The starting design is a 90-residue minibinder that lays a sheet of strands across the helices and nearby loops of its target, a STAS domain-containing protein from Oceanospirillaceae. All structures and binding outcomes here are computed predictions, and none is a measurement.

Target sequence: MAVAKLQSESNQHAYLNGDLNSSTVTALARQGAELIRNSGGKWSVDMSAVEQASSAGVALLLEWMRVADASGVTLSIEHLPDHMRPILTVSDLDEVFEPLLA

Starting binder: MSAEEIVEKYAKLKYGSPPDDVEVLALEFEKIDSKGDKIRVIYGLFSYEDEPYPRASLFVFKNGELVAILGDNYEIDDEDEIEEFRKALQ

Predicted complex (target, then binder):
Amino acid sequence: MAVAKLQSESNQHAYLNGDLNSSTVTALARQGAELIRNSGGKWSVDMSAVEQASSAGVALLLEWMRVADASGVTLSIEHLPDHMRPILTVSDLDEVFEPLLA
Amino acid sequence: MSAEEIVEKYAKLKYGSPPDDVEVLALEFEKIDSKGDKIRVIYGLFSYEDEPYPRASLFVFKNGELVAILGDNYEIDDEDEIEEFRKALQ
């Protein structure tokens, strides 16, 4: 099982890489939540190096969205993996995610 | 019904026995989408003692009605499976 990492570049920008799955999602959710709360109002995540995401990836982004909303932070998602778009569509989540896509 | 009860009931229906442990992640996301629909999402982990890793499913509700179930590895329940679980949730 590949290890996923969230690596801050600044208070407002991070890189997410690796496999997003049920064994990695909880720690990533907590790490990003802390970064979001401490970002000063804007936070973005670059997902260009995410290899697999599935339902865990969707859950992760939704949790970060919940925290951002609660904290008054503008969240944006950079380079959402192409393989995640069909699962957003089939799960009827396009309207939820579209405003956040960079 | 609590998010944990929903996950437990799904696991029992889908896999034939109640799970040994249940955890809900993403803490029941709720939002009004751009079309004015209320979206509720639950991500649940459930485990069986004889399996090395927990299973996970994401449940999407639109205006109170279950509309999608996503499993691990891009598994997607079809409409018949969703309807069966809708009836179980009543």
């Amino acid at each position: 099982m590949a290890v996923a990492k969230l690596q801050s570049e600044s208070n407002q920008h991070a890189y997410l890489n690796g496999d997003l799955n049920s064994s990695t999602v909880t720690a990533l959710a907590r790490q990003g939540a802390e970064l979001i709360r401490n970002s000063g109002g804007k936070w973005s995540v670059d997902m260009s190096a995410v290899e697999q995401a599935s339902s865990a990836g969707v859950a992760l982004l939704l949790e970060w969205m919940r925290v951002a909303d609660a904290s008054g932070v503008t969240l944006s998602i950079e380079h959402l993996p192409d393989h995640m778009r069909p699962i957003l569509t089939v799960s009827d989540l396009d309207e939820v995610f579209e405003p956040l896509l960079a | 019904m609590s998010a944990e009860e929903i996950v437990e009931k799904y696991a029992k229906l889908k896999y034939g026995s109640p799970p040994d442990d249940v955890e809900v992640l993403a803490l029941e996301f709720e939002k009004i989408d751009s079309k004015g629909d209320k979206i509720r999402v639950i991500y649940g982990l459930f485990s069986y003692e004889d399996e090395p890793y927990p299973r996970a499913s994401l449940f999407v509700f639109k205006n109170g009605e279950l509309v999608a179930i996503l499993g691990d590895n891009y598994e997607i329940d079809d409409e018949d499976e969703i309807e069966e679980f809708r009836k179980a949730l009543q």

The binder's F29, V41, Y43 and L58 cover a largely nonpolar patch around target A59 and L62. Its K31 and K62 form salt bridges with target D69 and D92 respectively, and its Y74 hydrogen-bonds to target H83.

Each round makes substitutions in the parent, the best design so far. Residues belong to the binder unless marked as the target's.

## Round 1

What is the predicted effect of A56G/A68V/L70I on binding? Binding improves, and this variant becomes the parent.

L70 lay against target S91, whereas I70 rests on target S55 and makes a backbone hydrogen bond to it. Position 68 trades packing on target S91 for a light touch on target V90, and position 56 still grazes target S22. The added bond may anchor the strand, though no substitution is tested alone.

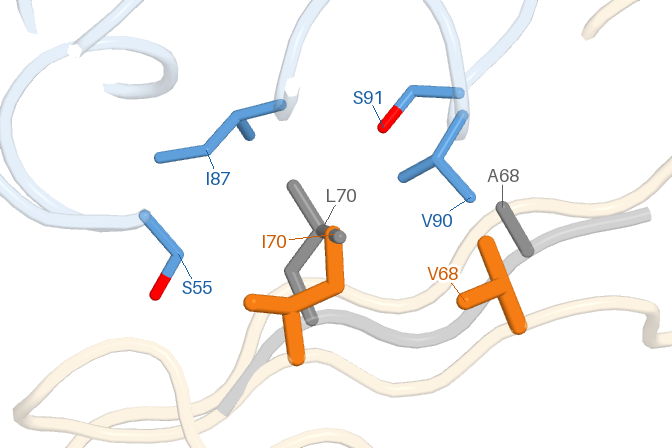
L70I and A68V beside target S55, I87, V90 and S91, with old side chains gray, new ones orange and target residues blue. Here and below, any dashes link polar atoms that lie close in one sampled model; the text follows the consensus of the predictions, so the two can differ.

## Round 2

Is V60H/K62A/D72I predicted to compromise recognition of the target? Yes, severely.

A62 cannot keep the lysine's salt bridge to target D92. H60 adds packing on that aspartate and a hydrogen bond to the backbone of target S91, while position 72 stays marginal. Leaving the acid without its positive partner plausibly costs more than the histidine returns.

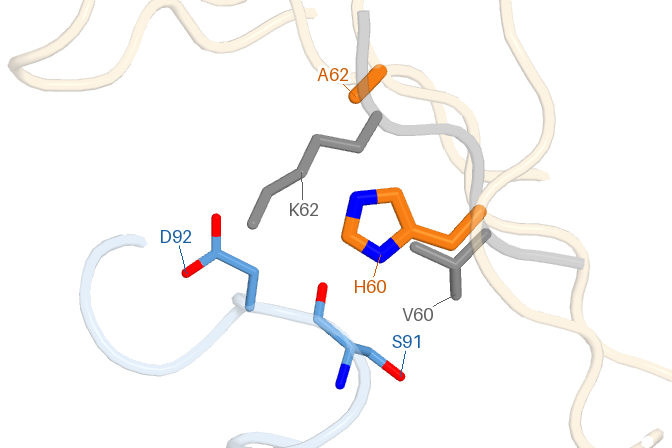
V60H and K62A beside target S91 and D92.

## Round 3

Is S34H/L45Y/I70Y expected to increase affinity? No, a decrease is expected.

Y70 reaches target I87 and V90, but both it and G71 lose their backbone hydrogen bonds to target S55, suggesting that the ring displaces the strand. H34 gives up a backbone bond to target E95, and Y45 leaves target V25. New hydrogen bonds from D72 apparently do not compensate.

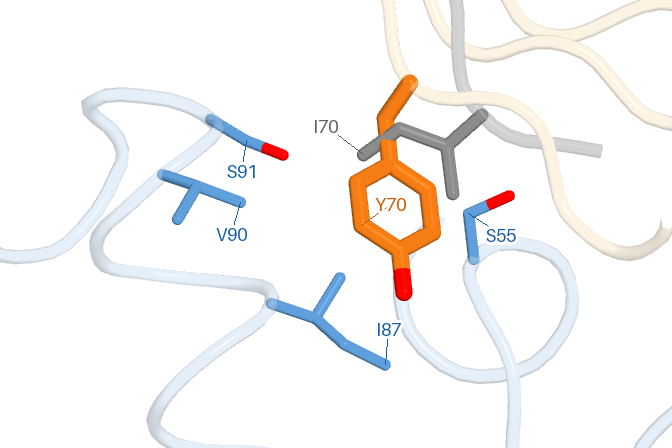
I70Y with target S55, I87, V90 and S91.

## Round 4

For predicted binding, is L25I/S34K/Y43N an upgrade or a downgrade? A large downgrade.

Y43 spanned target S55, A56 and A59, but the small, polar asparagine reaches only the last. I25 loses target V25 and A29, and K34 drops the serine's hydrogen bonds to target E95. Every substitution thins the interface, so the cost may be shared.

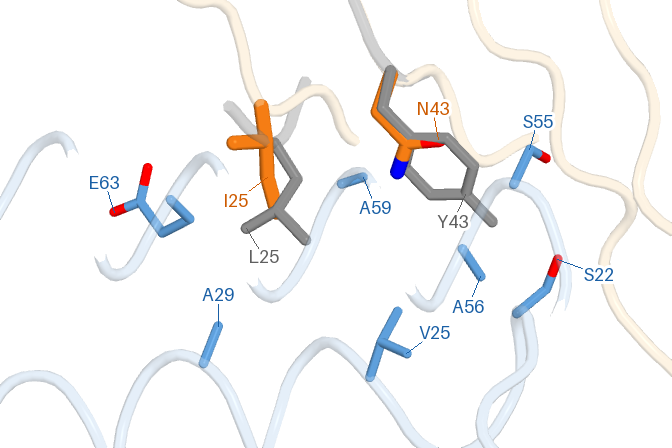
Y43N and L25I near target V25, A29, S55, A56, A59 and E63.

## Round 5

Relative to the parent, would E23D/I39T/V41H be expected to raise or lower binding? Neither; binding would likely change little, and the parent stays.

H41 keeps the valine's packing on target L62 and L93 and adds a hydrogen bond to the backbone of target S91. T39 settles against target D92, while D23 loses a faint contact with target T26. D33 also ends up near target D92, where repulsion may offset any gain.

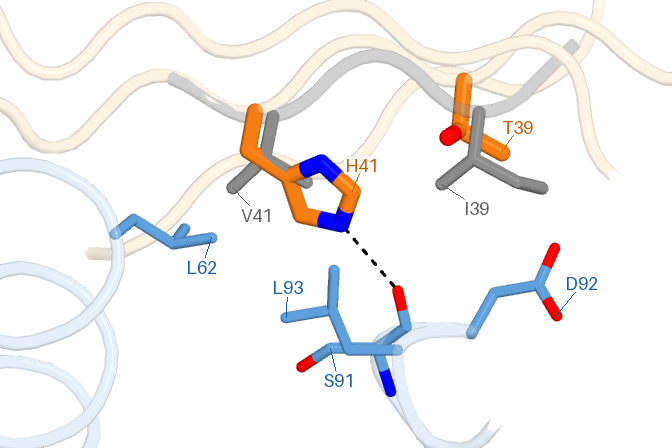
V41H and I39T among target L62, S91, D92 and L93.

## Round 6

What happens to predicted affinity when F29M/I39T/Y43I is introduced? It falls sharply.

The variant cannot be placed reliably on the target, so its contacts are unknown. In the parent, F29 covers target L62, M65 and V96, and Y43 covers target S55, A56 and A59. Since I39T was tolerated in round 5, removing these rings is the likelier cause.

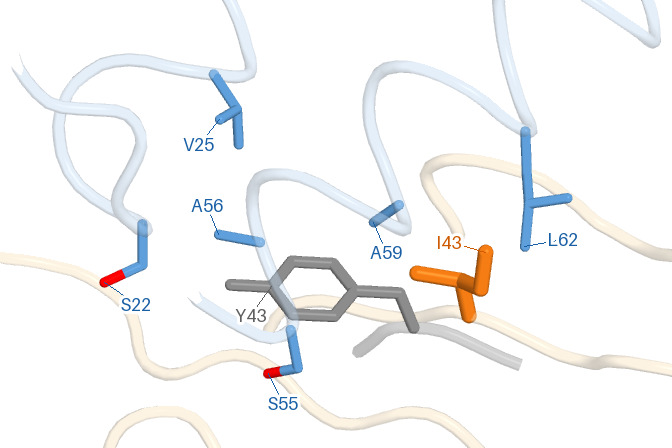
Y43I with target V25, S55, A56, A59 and L62.

## Round 7

How does L27K/I39V/G71K affect modelled binding? It reduces it.

K71 loses the glycine's backbone hydrogen bond to target S55, and Y74 loses its bond to target H83. Position 27 has no stable contact before or after, and position 39 remains at the fringe. Glycine may allow a close backbone approach that a long side chain hinders.

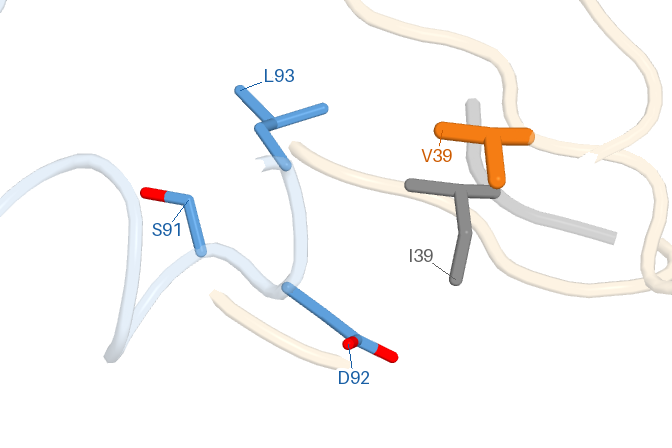
I39V near target S91, D92 and L93.

## Round 8

Does E23K/V41I/Y74N compromise predicted recognition? No, it is essentially unaffected, and the parent is kept.

N74 gives up the tyrosine's hydrogen bonds to target A53 and H83, but still meets target S54 and I87 and bonds to the backbone of target S55, perhaps an even exchange. I41 packs as valine did, and K23 loses only a glancing contact with target T26.

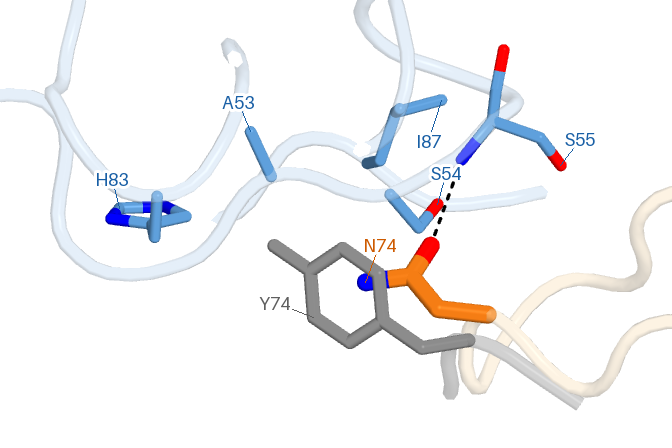
Y74N among target A53, S54, S55, H83 and I87.

## Round 9

Is higher affinity expected from L45E/K62F/I70Y? No, a steep decrease is expected.

F62 merely brushes target D92, where lysine made a salt bridge. E45 puts a charge where leucine packed on target S22 and V25, and makes little contact. Y70 again reaches target I87 but loses the backbone bond to target S55. These losses probably add up.

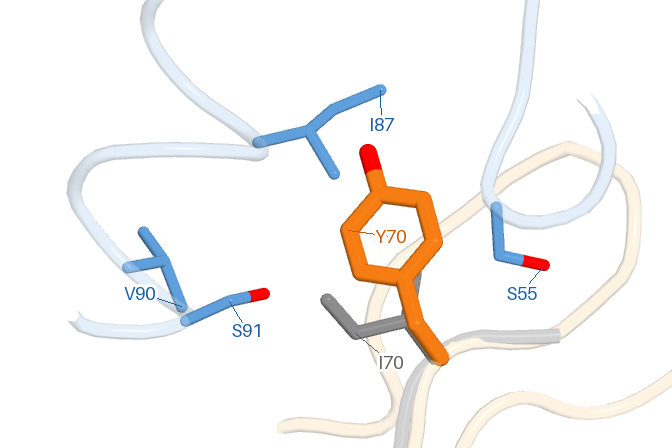
I70Y beside target S55, I87, V90 and S91.

## Round 10

Is D33T/L45I/V67I an upgrade or a downgrade for computed binding? An upgrade, and it becomes the parent.

The contacts do not explain why. T33 grazes target E95 as aspartate did, I45 sits more loosely on target S22 and V25 than leucine, and I67 just reaches target S91 and D92. Removing an acid near target E95 could help, although D37 now lies close to the like-charged target D92.

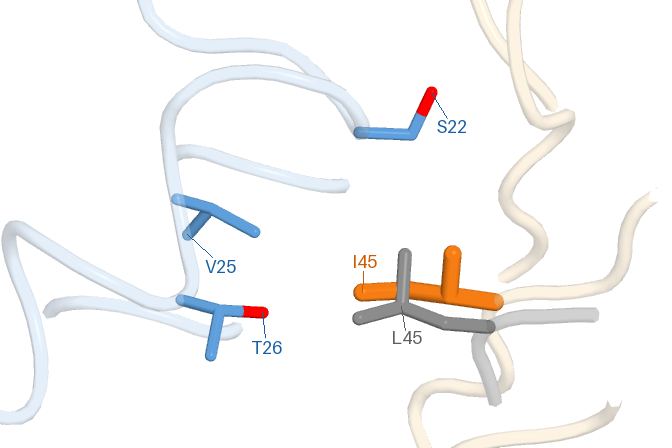
L45I near target S22, V25 and T26.

## Round 11

Would E23R/Y43W/Y74D be expected to raise or lower binding relative to the parent? Lower it, most likely.

D74 loses the tyrosine's contacts with target H83 and I87, though it bonds to the backbone of target S55. R23 loses the glutamate's hydrogen bond to target T26. W43 extends to target S22 and V25, but L25 comes off that valine, so the larger ring may simply displace its neighbour.

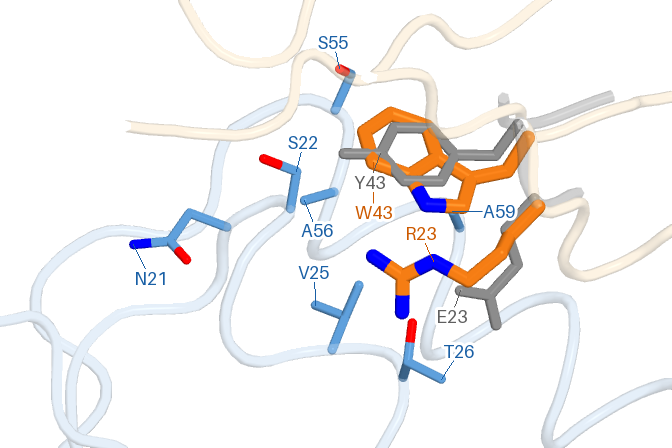
Y43W and E23R with target S22, V25, T26, S55, A56 and A59.

## Round 12

What happens to modelled affinity with Y53L/I70L/D72N? It falls.

Restoring leucine at position 70 removes its backbone hydrogen bond to target S55, and L58 and V60 lose packing too. L53 finds target M1, while N72 remains peripheral. Together with round 1, this suggests a preference for isoleucine, whose branch at the beta carbon suits a strand.

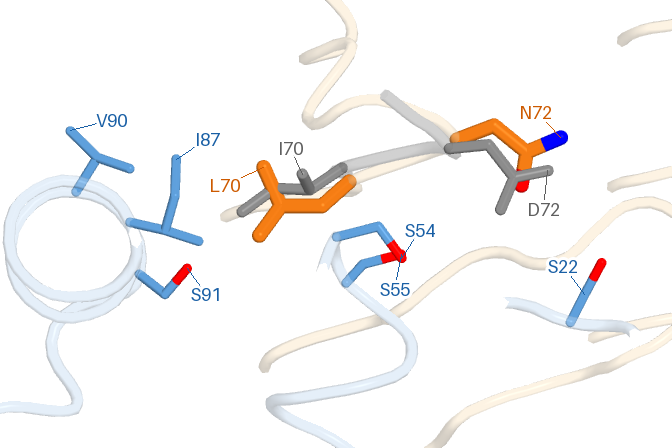
I70L and D72N near target S22, S54, S55, I87 and S91.

## Round 13

What does L58Q/G71L/Y74Q mean for predicted binding? Binding weakens.

Q58 trades the leucine's nonpolar packing on target V58 and A59 for a hydrogen bond to target S91. Neither L71 nor Q74 holds a lasting contact, and the backbone bonds from positions 70 and 71 to target S55 disappear. A replacement bond from D72 seems insufficient.

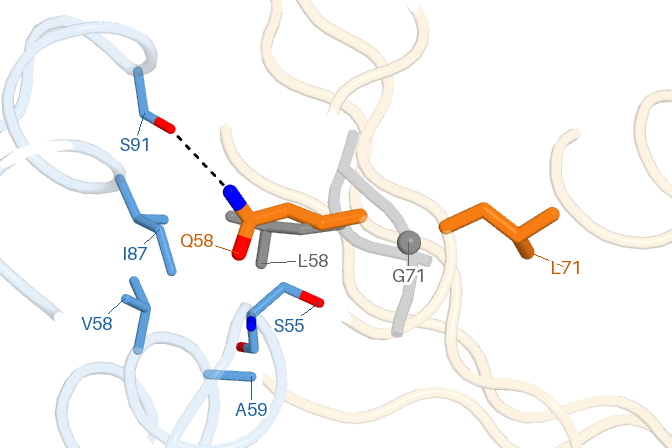
L58Q and G71L beside target S55, V58, A59 and S91.

## Round 14

Is I39F/Y43I/K62I predicted to compromise recognition? Yes, greatly.

I43 retains target A59 but loses target S55 and A56. I62 touches target D92 without pairing its charge, and F39 now presses on target D92 and L93. Surrounding an acid with nonpolar groups is probably costly, and the missing ring at position 43 may compound it.

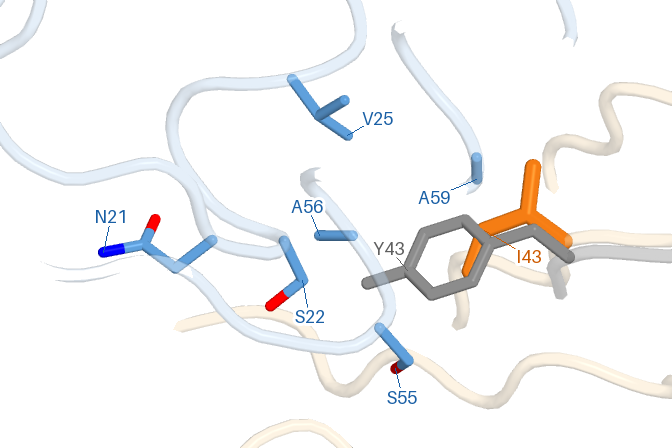
Y43I near target S22, V25, S55, A56 and A59.

## Round 15

Is L25E/I70V/Y74F expected to increase affinity? No, little change is expected, so the parent remains.

V70, beta-branched like isoleucine, keeps the backbone bond to target S55. F74 preserves packing on target S54, H83 and I87, suggesting that the tyrosine's hydrogen bond is dispensable. E25 sheds the leucine's packing and K31 loses its salt bridge to target D69, with no evident net cost.

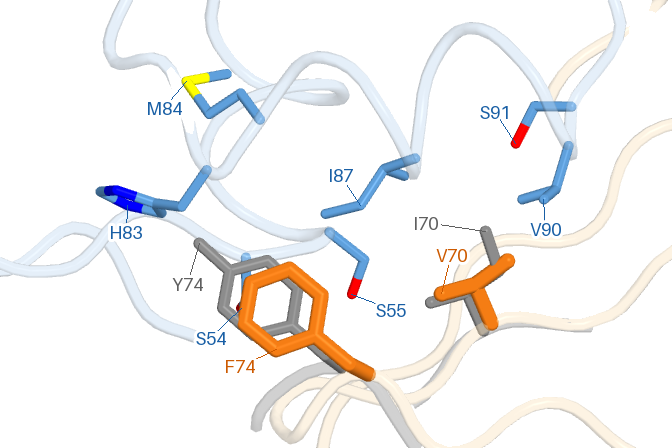
Y74F and I70V among target S54, S55, H83 and I87.

## Round 16

For predicted binding, is E23D/Y43F/L58F an upgrade or a downgrade? Neither; it is a sideways move and is not carried forward.

F43 keeps a ring on target A56 and A59 while losing target S55. F58 holds the leucine's contacts and adds target L62, and the shorter D23 no longer hydrogen-bonds to target T26. The nonpolar patch stays covered, which may be what matters.

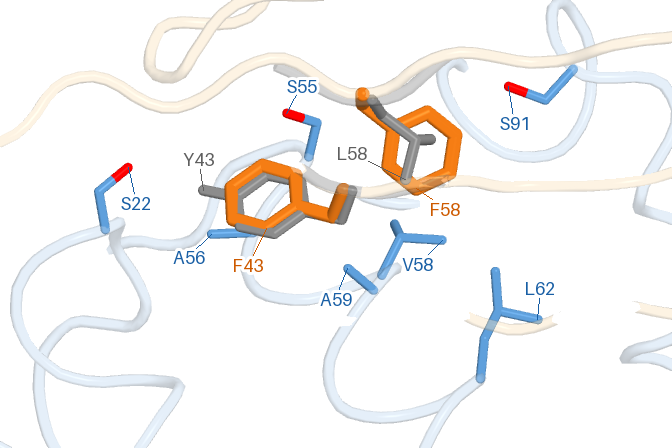
L58F and Y43F with target S55, A56, V58, A59 and L62.

## Round 17

Compared with the parent, is Y43L/Y53N/Y74G expected to raise or lower binding? Most likely lower it.

L43 keeps only target A59, and G74 has no side chain to lay on target H83 and I87. N53 loses a faint contact with target S23, while neighbouring P54 loses its backbone bond to target S22. Reduced coverage at positions 43 and 74 is a plausible cause.

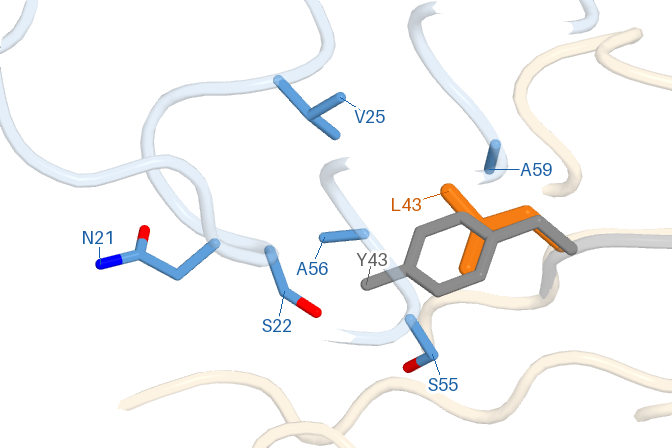
Y43L beside target S22, V25, S55, A56 and A59.

## What the predictions favor

The best design is the one from round 10, carrying D33T/L45I/A56G/V67I/A68V/L70I. It is predicted to bind far better than the start, with a confidently modelled interface.

Final binder: MSAEEIVEKYAKLKYGSPPDDVEVLALEFEKITSKGDKIRVIYGIFSYEDEPYPRGSLFVFKNGELIVIIGDNYEIDDEDEIEEFRKALQ

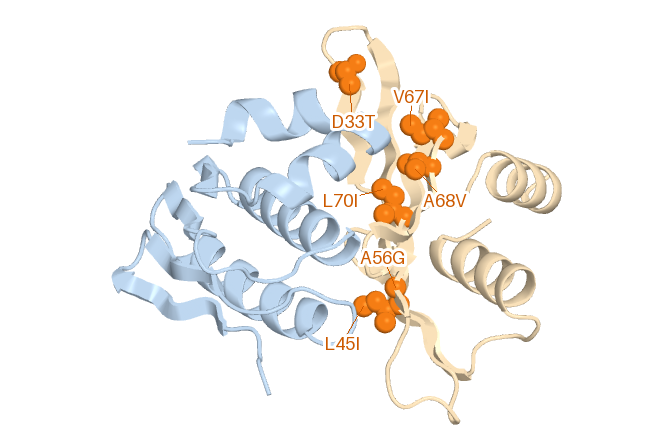
The final complex, with the target pale blue, the binder pale orange and side chains that differ from the start as orange spheres.

Because substitutions always come in groups, preferences at single positions are inferences. The predictions favor nonpolar cover over target A56, V58, A59, L62 and M65, supplied by the binder's F29, V41, Y43 and L58. Position 43 does best with tyrosine or phenylalanine, and position 58 with leucine or phenylalanine, while position 41 also accepts isoleucine or histidine.

Around that core, they favor K62 paired with target D92, S34 hydrogen-bonded to target E95, and isoleucine or valine at position 70 followed by G71, holding the backbone against target S55. Position 74 accepts tyrosine, phenylalanine or asparagine, all of which keep contact with target S54 and I87.

They disfavor smaller non-aromatic residues or tryptophan at position 43, nonpolar replacements for K62, leucine or tyrosine at position 70, and large side chains at positions 34 and 71. New contacts elsewhere do not rescue predicted binding in any variant with those changes.